The binder covers a patch of short strands and adjoining loops on TusB, a subunit of a sulfurtransferase complex from Gammaproteobacteria. This surface mixes acidic, aromatic and aliphatic side chains, and the binder, a nanobody, reaches it with all three CDR loops.

Target sequence: MPQLHLLNKFADHPRFTQCLNQTHAGDSIALTESGVLALPTGINWPEDVVIYALSADLEARGLSPLELPPFVHVIGYEQLVDLTLSTDKVVCW

Starting nanobody: QVQLQESGGGLVQAGGSLRLSCAASGTSRSIYRMGWYRQAPGKEREFVATIIDTVLKDYADSVKGRFTISRDNAKNTVYLQMNSLKPEDTAVYYCAVSLNNRNTDYNAMDYWGQGTQVTVSS

Predicted structure:
């Protein structure tokens, strides 16, 4: 079953790397809080994994959607709640 | 190799409703994007609606507010609820899916269905 990974840590945090290493094909990662700061840094995100970023956290940190990899999907709080409700397993990092 | 089976097309009066379904089979891979496209006689195929997961939906301007896309990931099935149908909605409707989550082009779908006819009479 696909999992949703909630990742609120920046790329220098051990949990960030652990999240990427434990993500499997078909999973999703939703970046929140400090996690959105990893998006403009050129990280190689896992293939076959859908990447979401919370719009409120991007705005709070001055990040434009245009500065993000084109495959990143910017979502609001309502969409994030809907993702968590529609996913059998949610993992918080 | 993914197989797509559309259903739900038919003849309906203007102002009516139809619900299209498309079930995907033949793959163990997660289906990233599912979508609906249509082709009226003498016209090029056009985008109608697309969905990623159950939450990221997008629509052609001509159908916004009247059509709703949804998806059941457990059944690998995408739906199109078409309300307030107009004669100009008459077309063959195609289901399509993409497995490539780095492809942002709505028209670069990997697999296409055979299509189902929708006819809206005035």
């Amino acid at each position: 079953m696909p999992q949703l990974h909630l990742l609120n840590k920046f790329a220098d945090h051990p949990r960030f790397t652990q999240c990427l290493n434990q993500t499997h094909a078909g999973d999703s990662i939703a970046l929140t809080e400090s996690g959105v700061l990893a998006l403009p840094t050129g990280i190689n995100w896992p293939e076959d994994v859908v990447i979401y970023a919370l719009s409120a956290d991007l705005e709070a940190r001055g990040l434009s959607p245009l500065e993000l990899p084109p495959f990143v999907h910017v979502i609001g709080y309502e969409q994030l709640v809907d993702l968590t409700l529609s996913t059998d397993k949610v993992v918080c990092w | 190799q993914v197989q797509l089976q559309e259903s739900g097309g038919g003849l309906v009066q203007a102002g009516g409703s139809l619900r299209l379904s498309c079930a995907a089979s033949g793959t163990s891979r997660s289906i990233y994007r599912m979508g609906w496209y249509r082709q009226a006689p003498g016209k090029e195929r056009e985008f109608v609606a697309t969905i990623i997961d159950t939450v990221l939906k997008d629509y052609a301007d001509s159908v916004k507010g009247r059509f709703t896309i949804s998806r059941d990931n457990a059944k690998n099935t995408v739906y199109l609820q078409m309300n307030s149908l107009k004669p100009e909605d008459t077309a063959v409707y195609y289901c399509a899916v993409s497995l490539n989550n780095r492809n942002t082009d709505y028209n670069a779908m990997d697999y296409w269905g055979q299509g189902t006819q929708v006819t809206v009479s005035s």

Residues are numbered sequentially along each chain, without an antibody numbering scheme. All structures and binding effects here are computed, and only experiments could confirm them.

At the start, binder R29 forms a salt bridge with target D48, and binder Y32 rests on target V50 while hydrogen bonding to H73. Each candidate is compared with the parent sequence, the best design so far.

Q: What does the replacement I52L do in CDR2?

A: Predicted affinity is about unchanged. Leucine packs against target Y52 and H73, which isoleucine only grazes. Elsewhere, some contacts form and others break, including binder R29's salt bridge, so gains and losses may cancel.

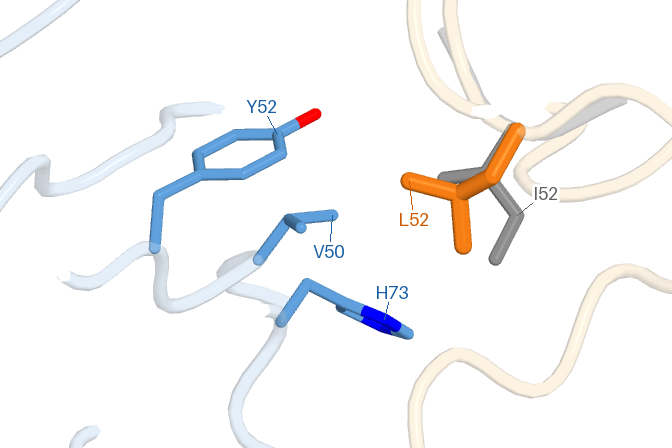
Binder I52L near target V50, Y52 and H73, with the old side chain gray, the new one orange and target residues blue. The close-ups each come from a single predicted structure, whose polar contacts are dashed; the description keeps to bonds found in a majority of the models.

Q: How do D53N in CDR2 and N101D in CDR3 fare together?

A: The candidate is inferior by the score. In the parent, binder D53 hydrogen bonds to target Y52 and packs against L83, while binder N101 lies against target D48 and bonds to the V49 backbone. The new pose is uncertain. An acid near D48 might be repelled, but either replacement could be responsible.

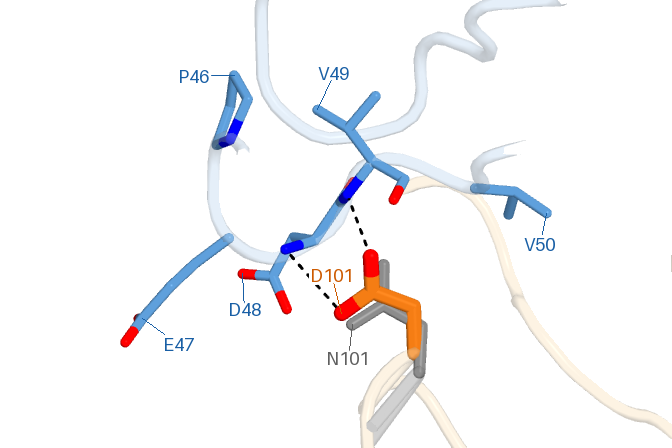
N101D beside target E47, D48 and V49.

Q: What about D53I alone?

A: It is expected to reduce affinity, and no reliable pose emerges. Isoleucine cannot make aspartate's hydrogen bond to target Y52, suggesting that a purely nonpolar side chain is not enough here.

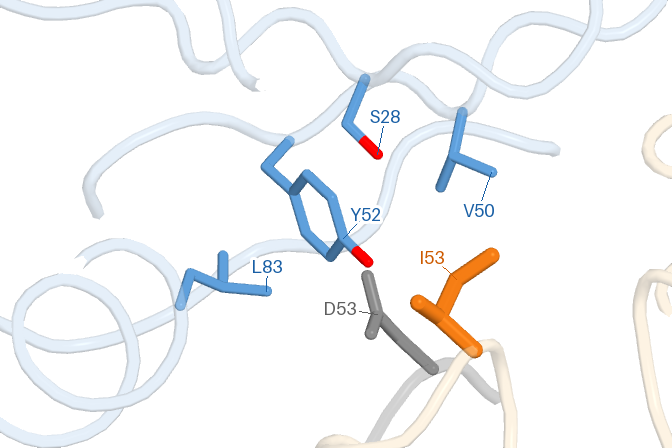
D53I with target S28, V50, Y52 and L83.

Q: What happens when D53G is paired with N101R?

A: The candidate is predicted to bind more weakly, and its placement is unresolved. Glycine removes the side chain that bonds to target Y52, and arginine may be too long for asparagine's place by the V49 backbone. The two effects cannot be separated.

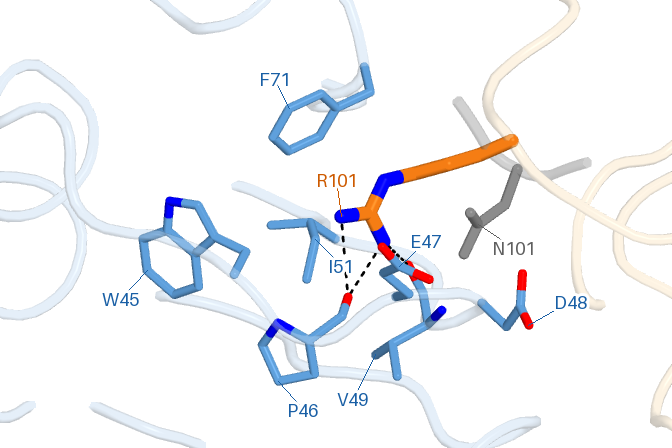
N101R among target P46, E47, D48 and V49.

Q: Does L99H in CDR3 make a difference?

A: The score is essentially level. Leucine and histidine both merely brush target D48, so the added polarity probably has little to act on.

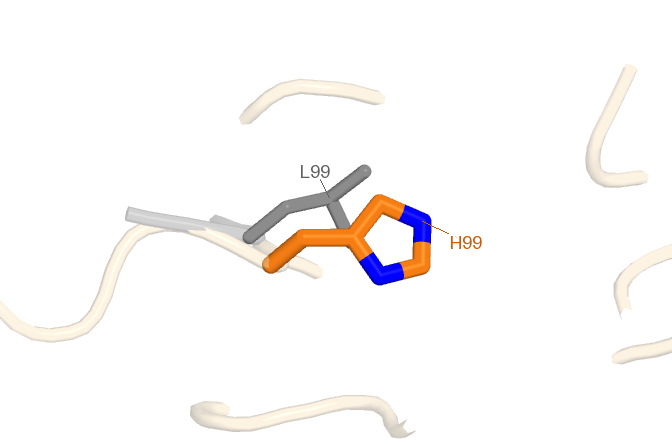
L99H, with no target residue close enough to draw.

Q: What comes of combining L99F and T104S in CDR3?

A: No real change in affinity is expected. Both positions give up faint contacts, 99 with target D48 and 104 with P70 and F71. Binder R29's salt bridge also disappears again, which suggests it is dispensable.

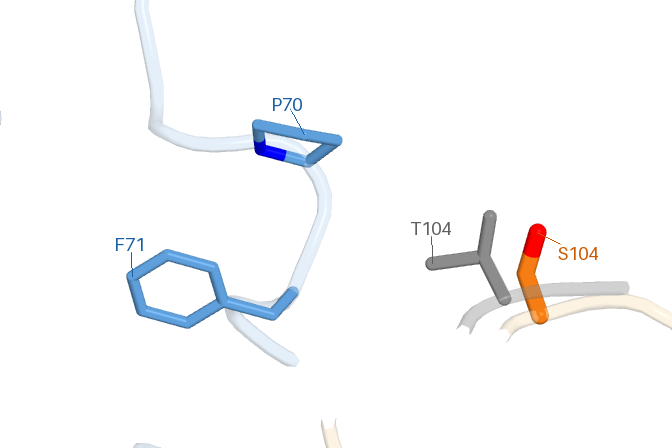
T104S beside target P70 and F71.

Q: And L99Y?

A: This candidate is predicted to bind about as tightly as the parent. Tyrosine only skims target D48, as leucine does, so position 99 appears tolerant because it is peripheral.

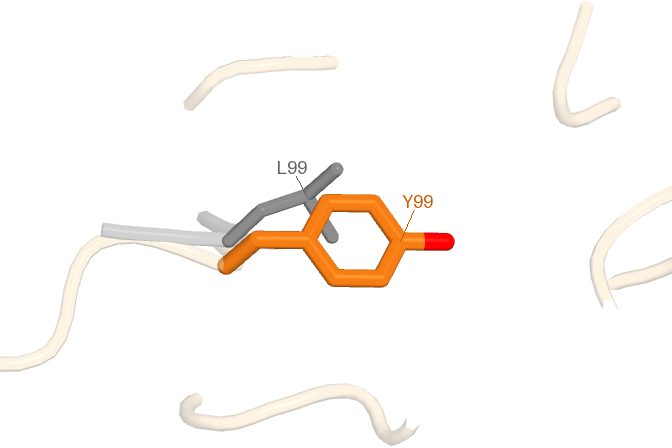
L99Y, with no target residue within drawing range.

Q: What is the effect of T104H?

A: Weaker binding is predicted, with no dependable pose. Threonine sits lightly against target P70 and F71. Since serine is tolerated in the earlier pair, the larger histidine ring may simply lack room.

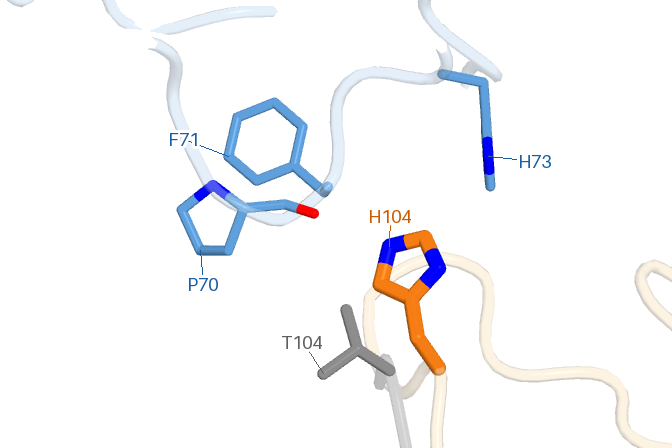
T104H near target P70, F71 and H73.

Q: How does L56F in CDR2 compare?

A: It is inferior by the score. Leucine packs against target H73, whereas the phenylalanine candidate cannot be placed with confidence. Both side chains are hydrophobic, so the rigid ring's size or shape may be the obstacle.

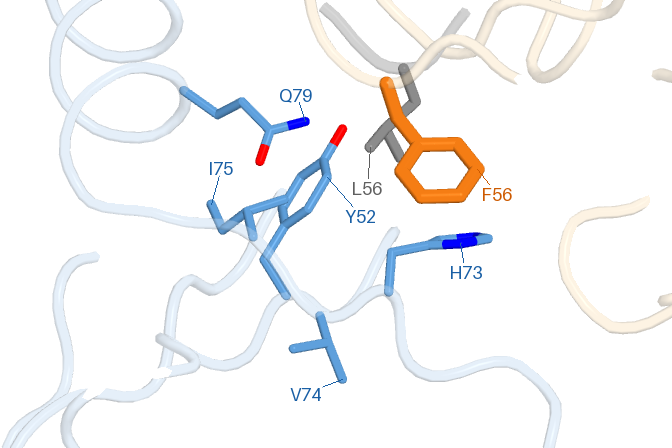
L56F with target Y52, H73 and I75.

Q: What follows from L99F together with N100S in CDR3?

A: The pair is expected to enhance affinity, and this candidate becomes the parent sequence. Binder N100 has no stable contact, but serine hydrogen bonds to target E47, a good match of hydroxyl and carboxylate. Phenylalanine only brushes E47 and D48.

Binder I52 now packs on target V50, while binder D53 and N101 gain bonds to target S28 and the P46 backbone, respectively. Both lose some packing, and R29's salt bridge goes. Serine is the likelier contributor, though it is never tested alone.

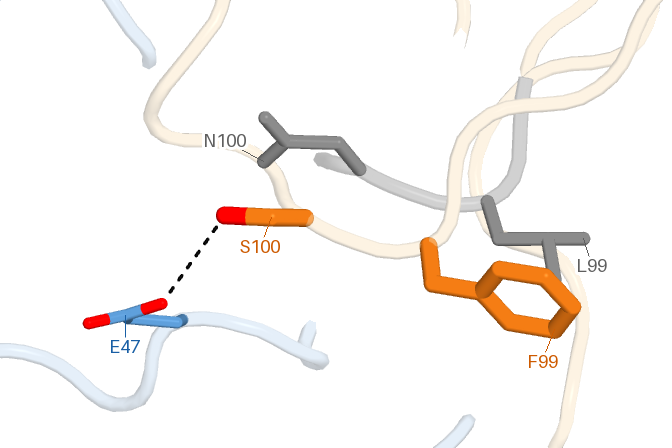
L99F and N100S with target E47.

Q: What do S30F and Y32R do in CDR1?

A: Together they are predicted to weaken binding. Serine's faint contact with target A25 and G26 gives way to phenylalanine packing on P2. Arginine keeps tyrosine's V50 contact and trades its H73 bond for bonds to S28 and the G26 backbone. The binder shifts, losing its bonds from S100 to target E47 and from N101 to the P46 backbone, which may outweigh the new contacts.

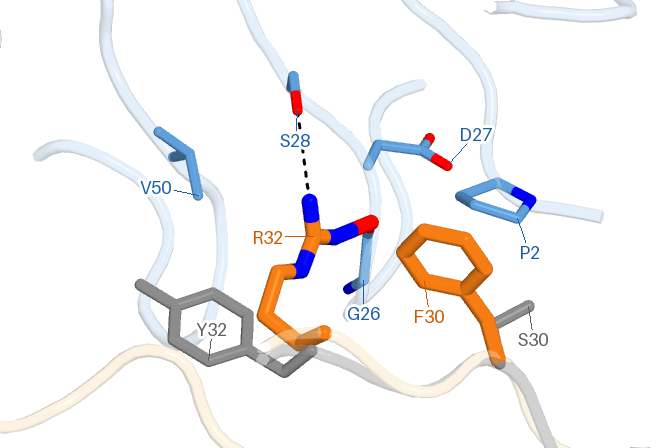
Y32R and S30F near target P2, G26, S28 and V50, with the old binder laid onto the new pose.

Q: How does N101K fare?

A: It is far inferior by the score, and the pose becomes uncertain. Binder N101 hydrogen bonds to the backbone of target P46, E47 and V49 and packs against E47 and F71. Its short amide can both donate and accept hydrogen bonds. Lysine is longer and only donates, so it probably cannot reproduce this network despite the nearby acids.

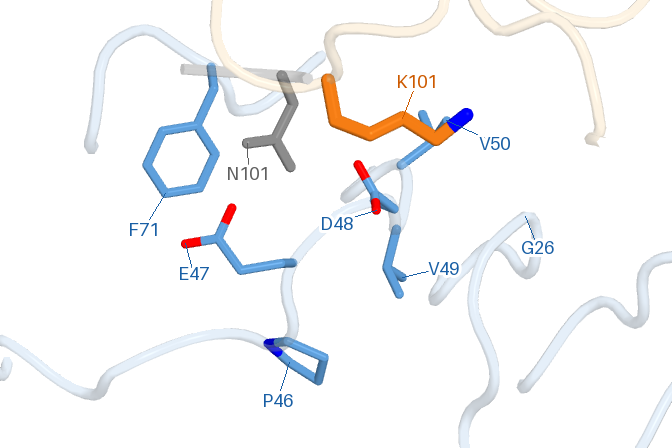
N101K among target P46, E47, V49 and F71.

Q: What does K57T in CDR2 change?

A: Tighter binding is predicted, so K57T joins the parent sequence. Neither lysine nor threonine makes lasting contact with the target, and the contacts do not explain the gain.

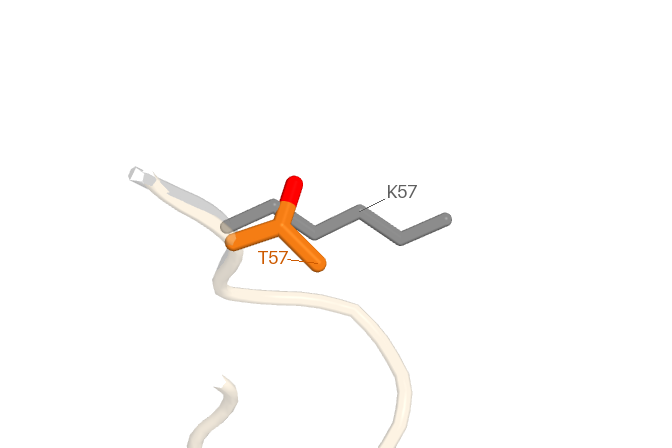
K57T, with no target residue near enough to draw.

Q: What is the result of I52V?

A: Expected affinity stays much the same. Valine packs on target V50 just as isoleucine does, so the extra carbon seems unnecessary.

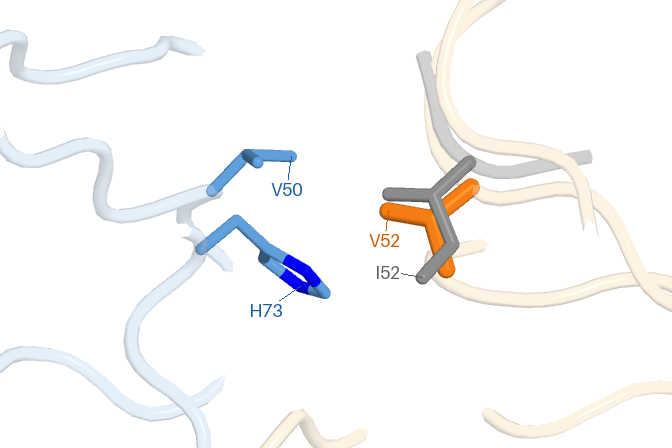
I52V beside target V50 and H73.

Q: Does F99Y matter?

A: The score hardly moves. Either ring only grazes target E47 and D48, and the added hydroxyl finds no steady partner there.

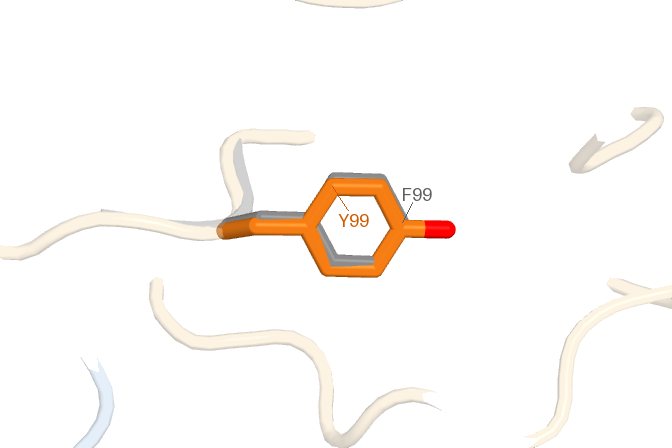
F99Y, with no target residue close enough to show.

Q: What does I52L do in the current parent?

A: Here it is expected to reduce affinity. Leucine packs on target H73 in place of V50, while binder D53 regains contact with target L83. Isoleucine has no V50 packing to lose in the starting design, which may explain why the same replacement is neutral there.

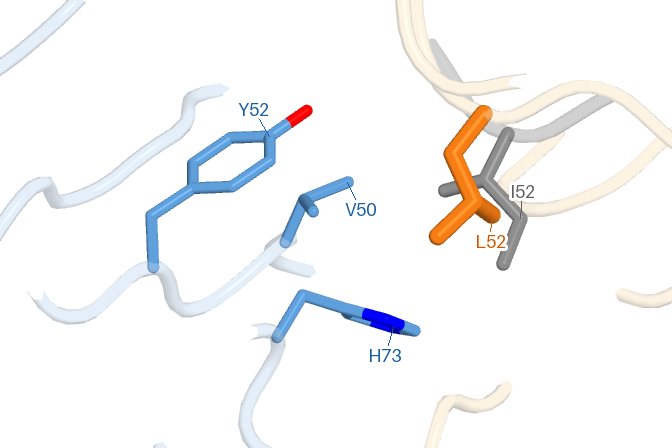
I52L with target V50, Y52 and H73.

Q: How do L56I and S100Y perform together?

A: The candidate is predicted to bind much more weakly. Isoleucine keeps leucine's packing on target Y52 and H73. Tyrosine lies across target E47, D48 and V50 but lacks serine's bond to E47. The pose shifts, adding CDR2 contacts with target Q79, L83 and S86 while breaking those with V50 and S28, as well as binder N101's bond to the P46 backbone. Bulk at position 100 is a plausible cause, but neither replacement is isolated.

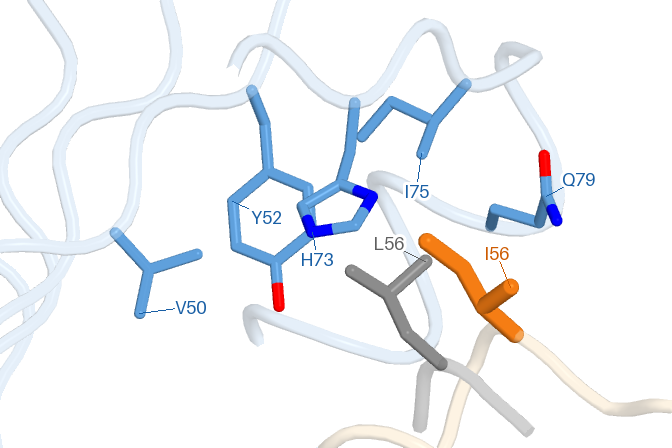
L56I near target Y52, H73 and I75.

Q: What happens with D53Y?

A: It is expected to enhance affinity greatly and is carried forward. Aspartate bonds to the side chains of target S28 and Y52. Tyrosine instead bonds to the backbone of G26 and D48 and packs against both and V50. A ring that covers surface while placing a hydroxyl probably supplies what isoleucine cannot.

Binder Y32 gains packing on target D48 and loses its H73 bond, while binder I52 and V55 lose their packing on target V50 and L83, respectively.

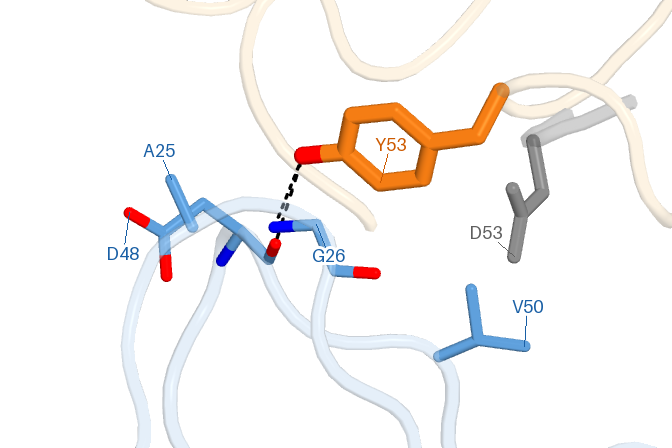
D53Y with target A25, G26, D48 and V50, the old binder laid onto the new pose.

The best design overall carries D53Y, K57T, L99F and N100S. It is far superior to the start by the score, and its interface is modelled with confidence.

Final nanobody: QVQLQESGGGLVQAGGSLRLSCAASGTSRSIYRMGWYRQAPGKEREFVATIIYTVLTDYADSVKGRFTISRDNAKNTVYLQMNSLKPEDTAVYYCAVSFSNRNTDYNAMDYWGQGTQVTVSS

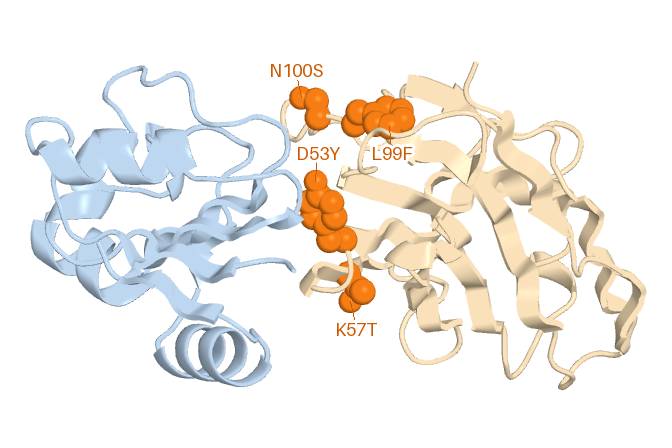
The final complex, with the target pale blue, the binder pale orange and side chains that differ from the start as orange spheres.

The predictions favor a binder that hydrogen bonds to the target's exposed backbone and packs around those bonds. In CDR3, that means asparagine at 101 for the backbone of target P46, E47 and V49, and probably a small hydroxyl side chain at 100 for E47. Binder R102, never varied, bonds to target N44 and the W45 backbone, while a compact residue at 104 suits target P70 and F71.

In the other loops, the predictions favor tyrosine at 53 against target G26, D48 and V50, and retain tyrosine at 32 on D48 and V50 and leucine at 56 on target Y52 and H73. Threonine is preferred to lysine at 57, for reasons unknown, and position 99 is permissive.

The replacements to avoid, by these predictions, are lysine at 101, isoleucine at 53, phenylalanine at 56, histidine at 104 and, in the later parent, leucine at 52. New contacts that come at the expense of CDR3's hydrogen bonds to the target's P46 and E47 are also disfavored.